Our target was ClpS from Saprospiraceae, the adaptor of the ATP-dependent Clp protease. The site was a mostly helical surface. One helical stretch ran from Glu53 to Thr65, with polar Glu56 and Gln57 followed by Tyr60, Met61, His63 and Phe64. Beside it, a loop containing Asn31, Asp33, Asn35 and Thr36 led into a helix carrying Phe37 and Val40.

Here is the target's sequence: MSTFSFSSYESEEVLLDETTTIDQQELIVYNDDHNTFEWVINCFVDVLRHTQEQAEQLSYMIHFTGKASVKIGSYIMLKPFKEALTDKGLSVVIS

And here is the nanobody we started from: QVQLVESGGGLVQAGGSLRLSCAASGYTSSIKAMGWFRQAPGKEREGVAAMIFSINVALYADSVKGRFTISRDKGKNTVYLQMDSLKPEDTATYYCAAATGPSYNRGVDQWGQGTQVTVSS

Predicted starting complex, target first:
Amino acid sequence: MSTFSFSSYESEEVLLDETTTIDQQELIVYNDDHNTFEWVINCFVDVLRHTQEQAEQLSYMIHFTGKASVKIGSYIMLKPFKEALTDKGLSVVIS
Amino acid sequence: QVQLVESGGGLVQAGGSLRLSCAASGYTSSIKAMGWFRQAPGKEREGVAAMIFSINVALYADSVKGRFTISRDKGKNTVYLQMDSLKPEDTATYYCAAATGPSYNRGVDQWGQGTQVTVSS
Repeated sequence: MSTFSFSSYESEEVLLDETTTIDQQELIVYNDDHNTFEWVINCFVDVLRHTQEQAEQLSYMIHFTGKASVKIGSYIMLKPFKEALTDKGLSVVIS
Repeated sequence: QVQLVESGGGLVQAGGSLRLSCAASGYTSSIKAMGWFRQAPGKEREGVAAMIFSINVALYADSVKGRFTISRDKGKNTVYLQMDSLKPEDTATYYCAAATGPSYNRGVDQWGQGTQVTVSS
């Protein structure tokens, strides 16, 4: 998810008053007390295929704000990502 | 070890502006990011804005986006929070924090003592 909606992704309804993306969910990662920044960043790069810079941005956002959406999609699409990140020790939910 | 000193808080009327400063001293080469948190009475401490030094990116909470601007003084270990269009709900104690890594746990960041911002209607 565009964690900042400051610049890169407009939150316009995408002109879809219709239900094209109505069941889009968010893969949300929470801050925790046992991982390192390097580990979390590597998890985002390896599992979510984020760039190094995106992973750094998201990891620091989670650090400072407590959580961030790191991917958007259907539950079926997100579930393997949630499971992979959870297996790597991150605190992850789909909502 | 890093020491952080906030300044610039005060009383201001709604719609007004304040500029907070956070000066870092000590082992400042260890700092990876600096940011601002706030805590209002009866609420949990929440992140407001942060500057990631390695990629020179500013982060903002949705509640302050478009109204607050974080900046960094070149050549000094000082960050500023320009707060415009202030609202009564921005009333809080504002804390500067520095992430020195490697721990992802925000509870181990270096923190300042806080500066009070009060916005009256």

Every structure and binding outcome you will meet was predicted by computer, and none was measured in an experiment. Residues are numbered sequentially along each chain, with no antibody scheme.

At the start, the binder's CDR2 lay along the helix from Glu53 to Met61, while CDR3 reached the loop and His63. Each mutant was made from the best design so far, which I'll call the reference, and compared with it.

We began with Gly35→Ala in CDR1 and Ile55→Val in CDR2. Against the reference, predicted binding was about equivalent. Ala35 settled against the target's Phe64, which glycine had only grazed, while the shorter Val55 kept the target's Glu53 and Glu56 but lost Gln57. Small gains and losses, here and elsewhere, may have cancelled. Neither swap was kept.

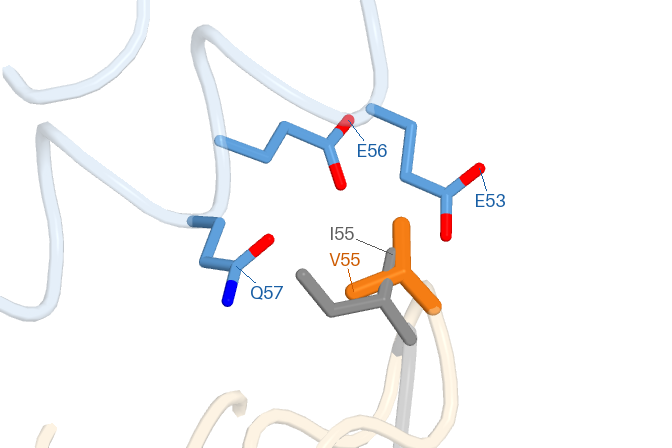
Ile55→Val beside the target's Glu53, Glu56 and Gln57, with the old side chain in gray, the new one in orange and target residues in blue. Each close-up shows one of several predicted models, with close polar atoms joined by dashes; the discussion ignores those that don't recur across predictions.

For Ile52→Phe in CDR2 with Asp109→Met in CDR3, the computed verdict was that binding worsened greatly. Ile52 had rested on the target's Gln57 and Tyr60, and Asp109 had hydrogen-bonded to its His63. The mutant could not be placed reliably, so there were no new contacts to read. A ring may have crowded the helix, and methionine could not stand in for a carboxylate, but either swap could have been responsible.

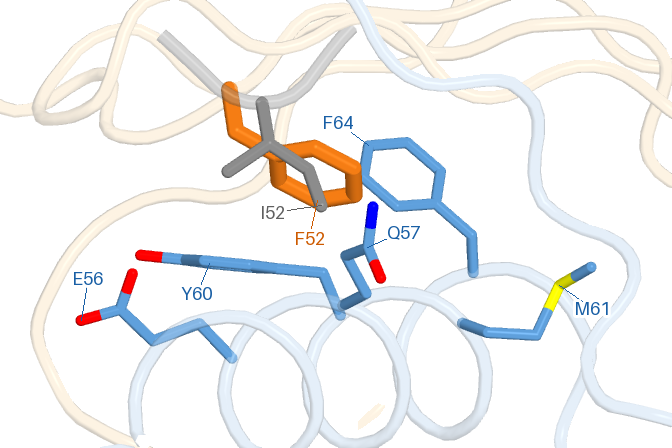
Ile52→Phe with the target's Glu56, Gln57, Tyr60, Met61 and Phe64.

Applied to this binder, Val57→Thr in CDR2 and Tyr104→Met in CDR3 were predicted to benefit binding. Thr57 lay against the target's Gln57 as valine had, now offering a hydroxyl to a polar neighbour. Met104 kept tyrosine's backbone hydrogen bonds to the target's Asn31, Asn35 and His63, and occupied the same pocket, lined by Phe37, Val40, Ser59 and Ile62. Its packing shifted from Asn31 and Asp32 to His63.

A flexible, nonpolar chain may have fitted that pocket more comfortably than a rigid ring, though the credit belonged to the pair. Both swaps went into the new reference.

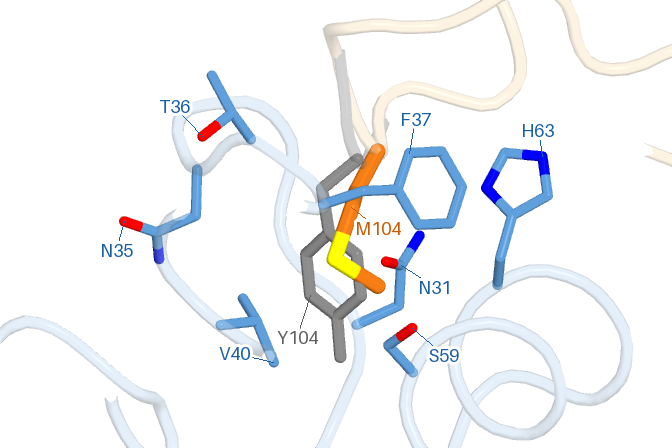
Tyr104→Met among the target's Asn31, Asn35, Thr36, Phe37, Val40, Ser59 and His63.

Next came Ile52→Val on its own, and against the reference it was predicted to bind more strongly. Isoleucine had touched the target's Gln57 and Tyr60, whereas valine touched only Tyr60. So a contact was lost and the design still advanced. My reading is that dropping a methylene eased a tight fit while preserving a branched, nonpolar surface against the ring. Val52 joined the reference.

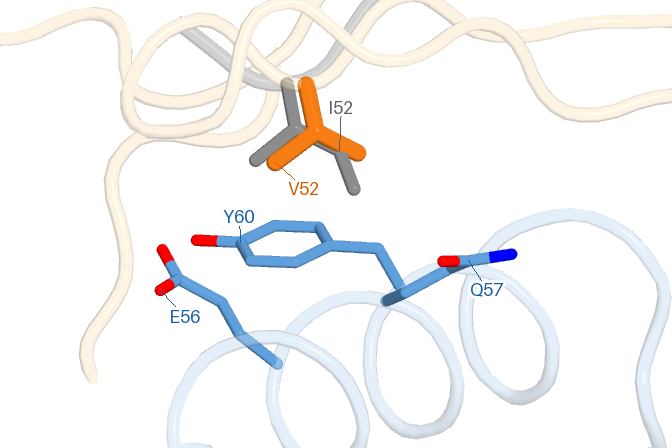
Ile52→Val near the target's Glu56, Gln57 and Tyr60.

With Asn105→His and Arg106→Val, both in CDR3, the modelled verdict was much worse binding. His105 still lay against the target's Asp33. Arg106, however, had hydrogen-bonded to the backbone of the target's His63 and Phe64, and valine retained only the packing on His63. Arginine suits the exposed carbonyls near the end of a helix, so losing those bonds was the likelier cause, although it was not tested alone.

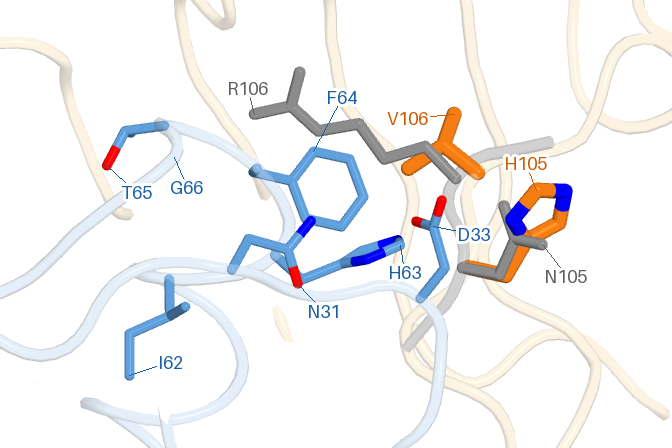
Arg106→Val and Asn105→His with target residues including Asp33, His63 and Phe64.

Putting Ala50→Met into CDR2 was predicted to be highly detrimental. Alanine had sat against the target's Phe64, and methionine reached both Phe64 and Tyr60. You might expect more nonpolar contact to help. But a methyl group already touched the ring, so there was probably little room for a long side chain, and we stayed with alanine.

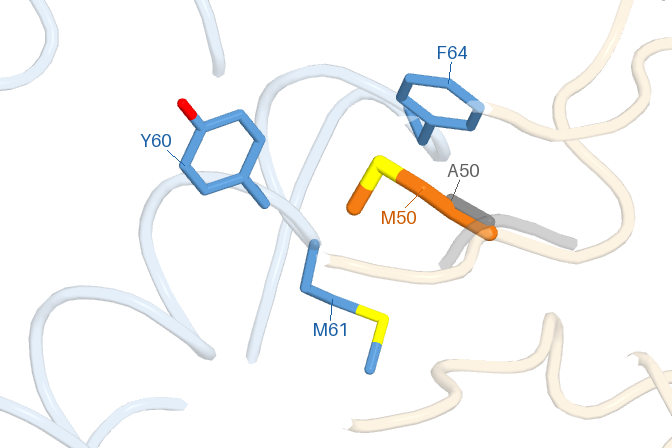
Ala50→Met beside the target's Tyr60, Met61 and Phe64.

We then had Ile55→Val together with Gly101→Leu in CDR3, and predicted binding was far weaker than for the reference. Val55 held on to the target's Glu53 but lost Glu56 and Gln57, and the binder's Leu59 also slipped off Gln57. Leu101, like glycine, merely brushed the target's Phe37. Since Val55 had been tolerated in an earlier pairing, the loop may have needed glycine's backbone freedom, though the thinner CDR2 contact could also have mattered.

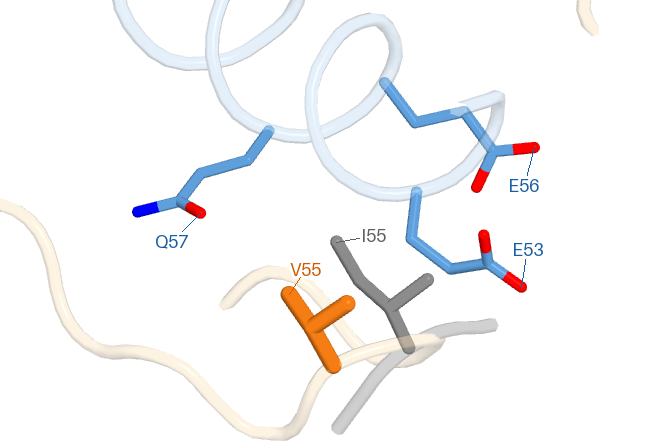
Ile55→Val opposite the target's Glu53, Glu56 and Gln57.

The computed verdict on Ala99→Tyr and Arg106→Leu, both in CDR3, was a large drop in binding. Ala99 had been just within reach of the target's Tyr60, His63 and Phe64. No trustworthy arrangement of the complex emerged, so any explanation was tentative. Tyrosine may have been too large for that space, and leucine could not supply arginine's hydrogen bonds to the target's backbone.

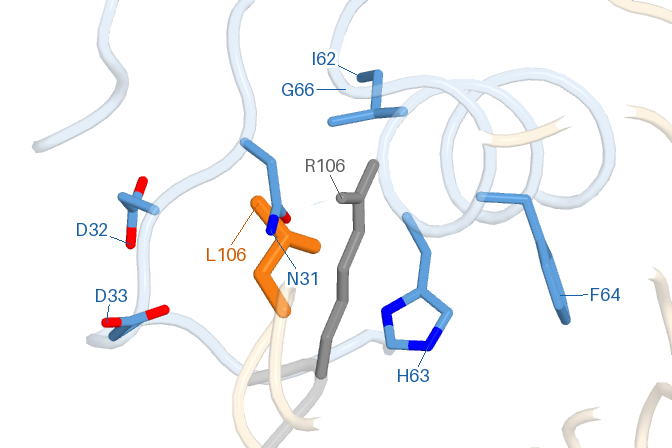
Arg106→Leu, laid onto the earlier design's pose, with target residues including Asn31, His63 and Phe64.

Within CDR2, Val52→Leu and Ile55→Val were together predicted to be detrimental. Leu52 spread beyond the target's Tyr60 onto Glu56 and Gln57, the very residues that position 55 gave up on shortening. The binder's Leu59 lost Gln57 as well. Moving bulk from position 55 to 52 apparently made a poorer fit to the helix, and the reference stood.

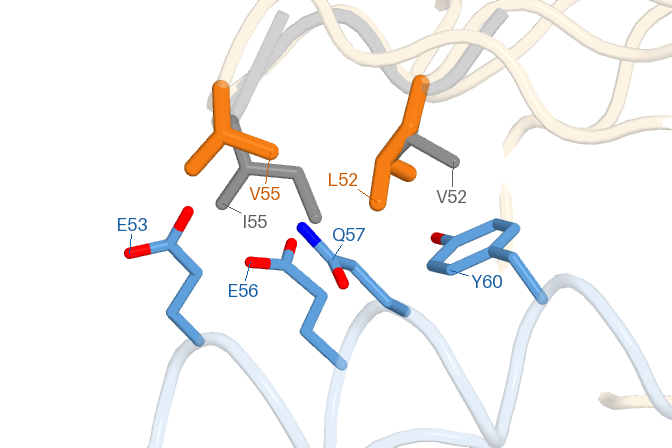
Ile55→Val and Val52→Leu along the target's Glu53, Glu56, Gln57 and Tyr60.

Leu59→Tyr, a single swap in CDR2, came out weaker than the reference in the prediction. Leucine had bridged the target's Gln57, Tyr60 and Met61. Tyrosine lay on Met61 and Thr65 and hydrogen-bonded to the backbone of Tyr60 and Met61, but no longer packed against Gln57 or Tyr60. The new bonds seemingly did not repay the loss of leucine's close fit.

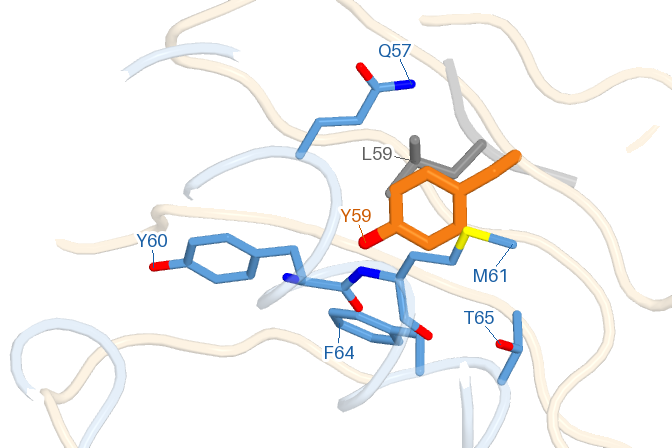
Leu59→Tyr with the target's Gln57, Tyr60, Met61, Phe64 and Thr65.

For Met104→Gln and Arg106→His in CDR3, the modelled verdict was that binding worsened sharply. Both positions had anchored the loop, and the mutant's placement was too uncertain to interpret. Glutamine is about as long as methionine, but would have brought a polar amide towards the target's Phe37, Val40 and Ile62. Histidine lacks arginine's reach. Either could have loosened the loop.

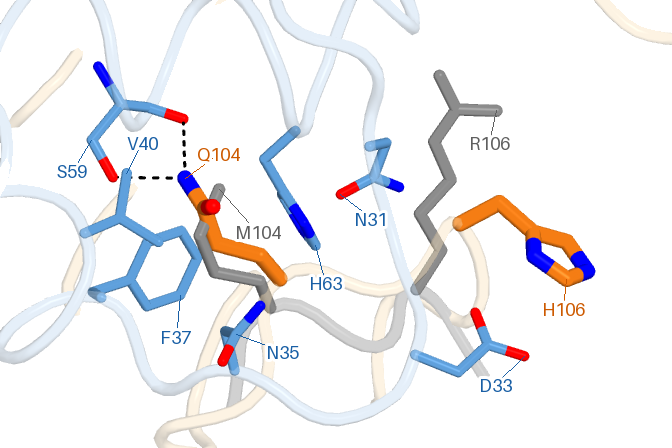
Met104→Gln and Arg106→His with target residues including Asn35, Phe37, Val40 and His63.

Applied to the reference, Lys32→Leu in CDR1 and Leu59→Ser in CDR2 were expected to reduce binding. Leu32 made proper contact with the target's Tyr60, which lysine had only skimmed. Ser59 kept the target's Met61 but lost Gln57 and Tyr60. As with tyrosine at that position, giving up leucine's span across the helix was a plausible cost, and the new CDR1 contact did not rescue the pair.

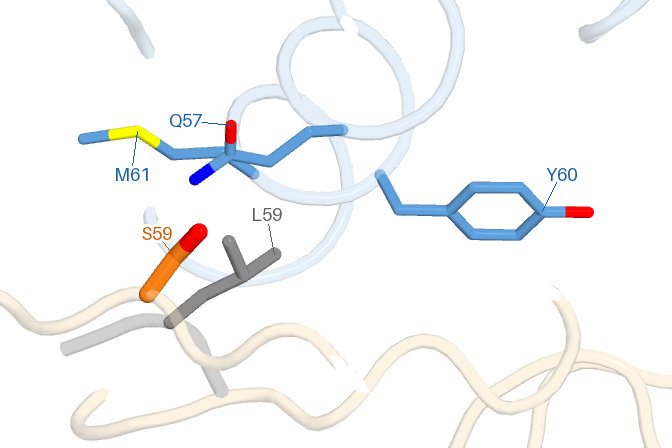
Leu59→Ser facing the target's Gln57, Tyr60 and Met61.

Val52→Phe with Thr57→Ser, both in CDR2, was predicted to bind far more weakly than the reference. Phe52 reached the target's Gln57 and Phe64 in addition to Tyr60, but the binder's Leu59 lost its hold on Gln57 and Tyr60. Ser57, lacking threonine's methyl, hardly met the target's Gln57. The ring seemed to gain its contacts at a neighbour's expense, though serine may have shared the blame.

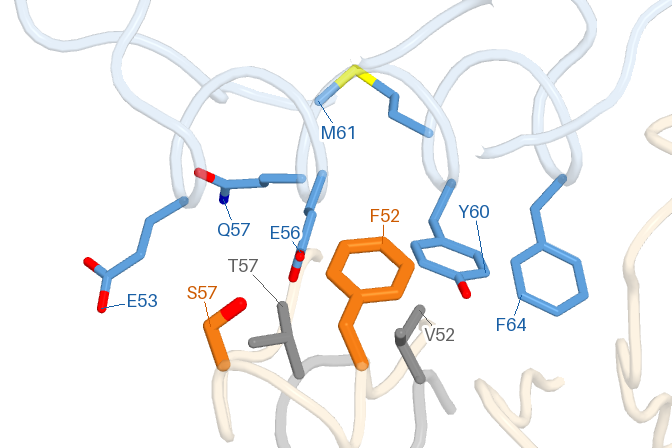
Val52→Phe and Thr57→Ser with target residues including Gln57, Tyr60 and Phe64.

The computed verdict for Val52→Ala and Ile55→Lys, again in CDR2, was much poorer binding. Ala52 still touched the target's Tyr60, with less surface to offer. Lys55 formed a salt bridge with the target's Glu53 but abandoned Glu56 and Gln57. An exposed salt bridge competes with water, and this one may have been worth less than the packing that the two swaps removed.

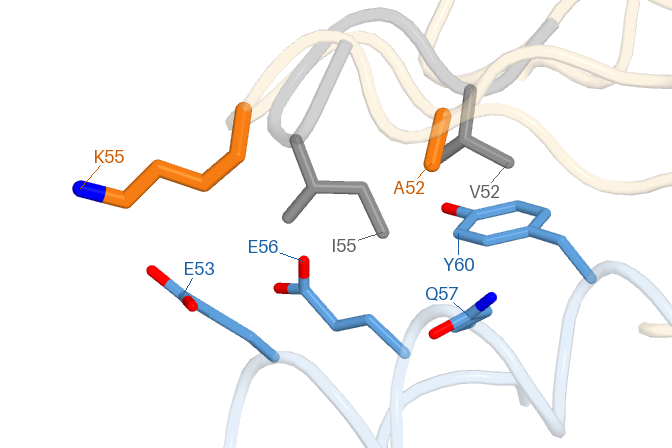
Ile55→Lys and Val52→Ala beside the target's Glu53, Glu56, Gln57 and Tyr60.

Introduced alone, Val52→Trp was predicted to be strongly detrimental. Tryptophan kept the contact with the target's Tyr60 and stretched to its Phe37, while the binder's Ile55 came away from Gln57. With no second swap to confuse things, this was good evidence that bulk at position 52 was unwelcome, perhaps because it disturbed how CDR2 sat on the helix.

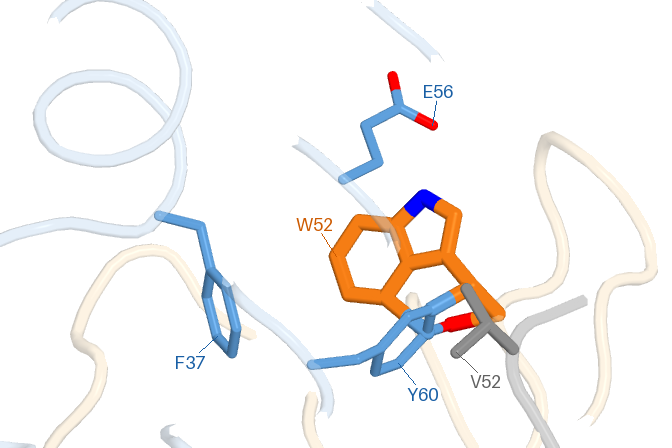
Val52→Trp with the target's Phe37, Glu56 and Tyr60.

Lys32→Tyr in CDR1 with Thr57→Val in CDR2 gave far weaker predicted binding than the reference. Tyr32 came into fuller contact with the target's Tyr60, and Val57 lay on its Gln57 just as threonine had. The contacts did not explain the drop. Returning to valine undid half of an earlier gain, but the new ring could equally have been the problem.

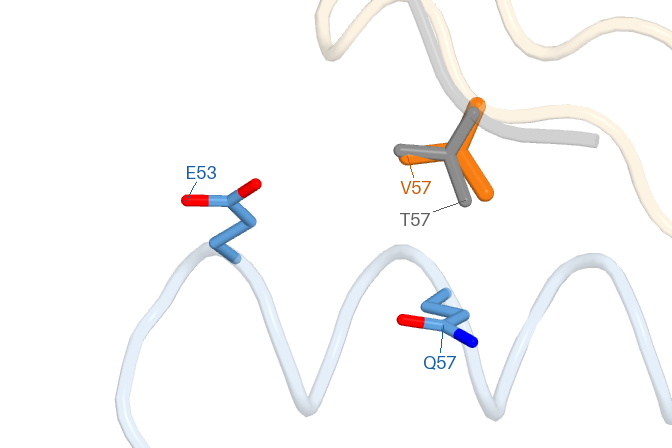
Thr57→Val near the target's Glu53 and Gln57.

For Ala99→Val and Pro102→Gly in CDR3, the modelled verdict was improved binding. Where alanine had made only glancing contacts, Val99 nestled against the target's Phe37, Tyr60 and Phe64. Gly102 preserved proline's backbone hydrogen bond with the target's Phe37, and the binder's framework Gly47 gained a backbone bond with Phe64. Valine probably filled a small gap among the rings, and glycine may have let the loop settle, but their contributions were not separated. Both were kept.

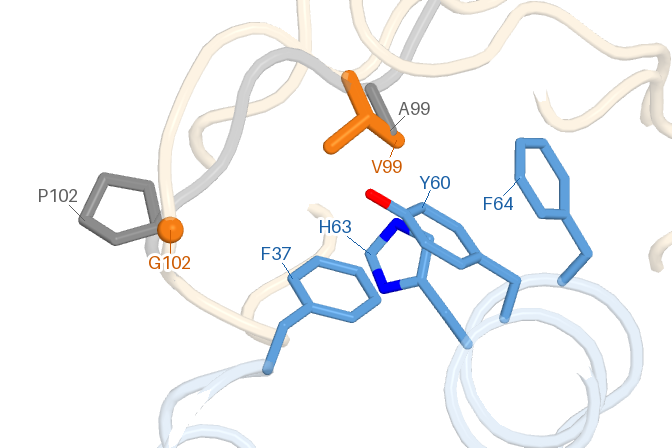
Ala99→Val and Pro102→Gly with the target's Phe37, Tyr60, His63 and Phe64.

That mutant was the best design overall, carrying Ile52→Val, Val57→Thr, Ala99→Val, Pro102→Gly and Tyr104→Met. It was predicted to bind far better than the starting nanobody, with a confidently modelled interface.

Here is its sequence: QVQLVESGGGLVQAGGSLRLSCAASGYTSSIKAMGWFRQAPGKEREGVAAMVFSINTALYADSVKGRFTISRDKGKNTVYLQMDSLKPEDTATYYCAAVTGGSMNRGVDQWGQGTQVTVSS

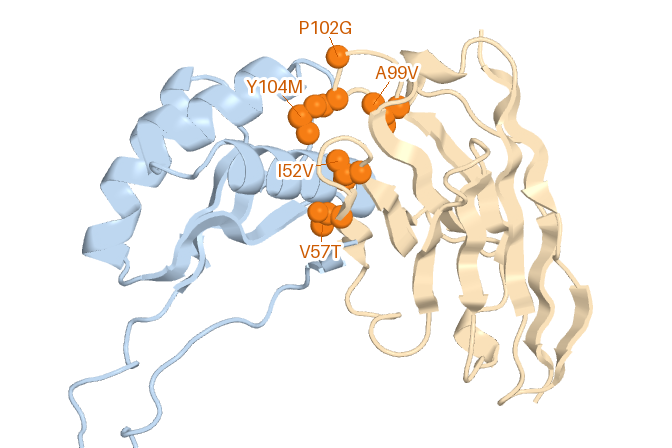
The final complex, with the target in pale blue, the binder in pale orange and side chains that differ from the start as orange spheres.

So what did this target want from a binder? Around its Tyr60 and Phe64, the predictions favored compact nonpolar side chains: the binder's Ala50, Val52 and Val99, supported by Ala33 and the framework's Phe37. Along the target's helix they favored Ile55, Thr57 and Leu59, with Ser54 hydrogen-bonding to the target's Glu56.

In CDR3, they favored a flexible, nonpolar Met104 in the pocket by the target's Val40 and Ile62, with backbone hydrogen bonds holding the loop in place. The best design also had glycines at 101 and 102, Arg106 bonding to the target's backbone and Asp109 to its His63. Every mutant that replaced Arg106 fared far worse, although each carried another swap too.

The predictions argued against bulk at binder positions 50 and 52, against trading away Leu59's packing and, less certainly, against a large ring at 99 or a polar side chain at 104. Extra contacts, even hydrogen bonds or a salt bridge, often accompanied weaker predicted binding. What they favored was a side chain sized to its space that left its neighbours in place.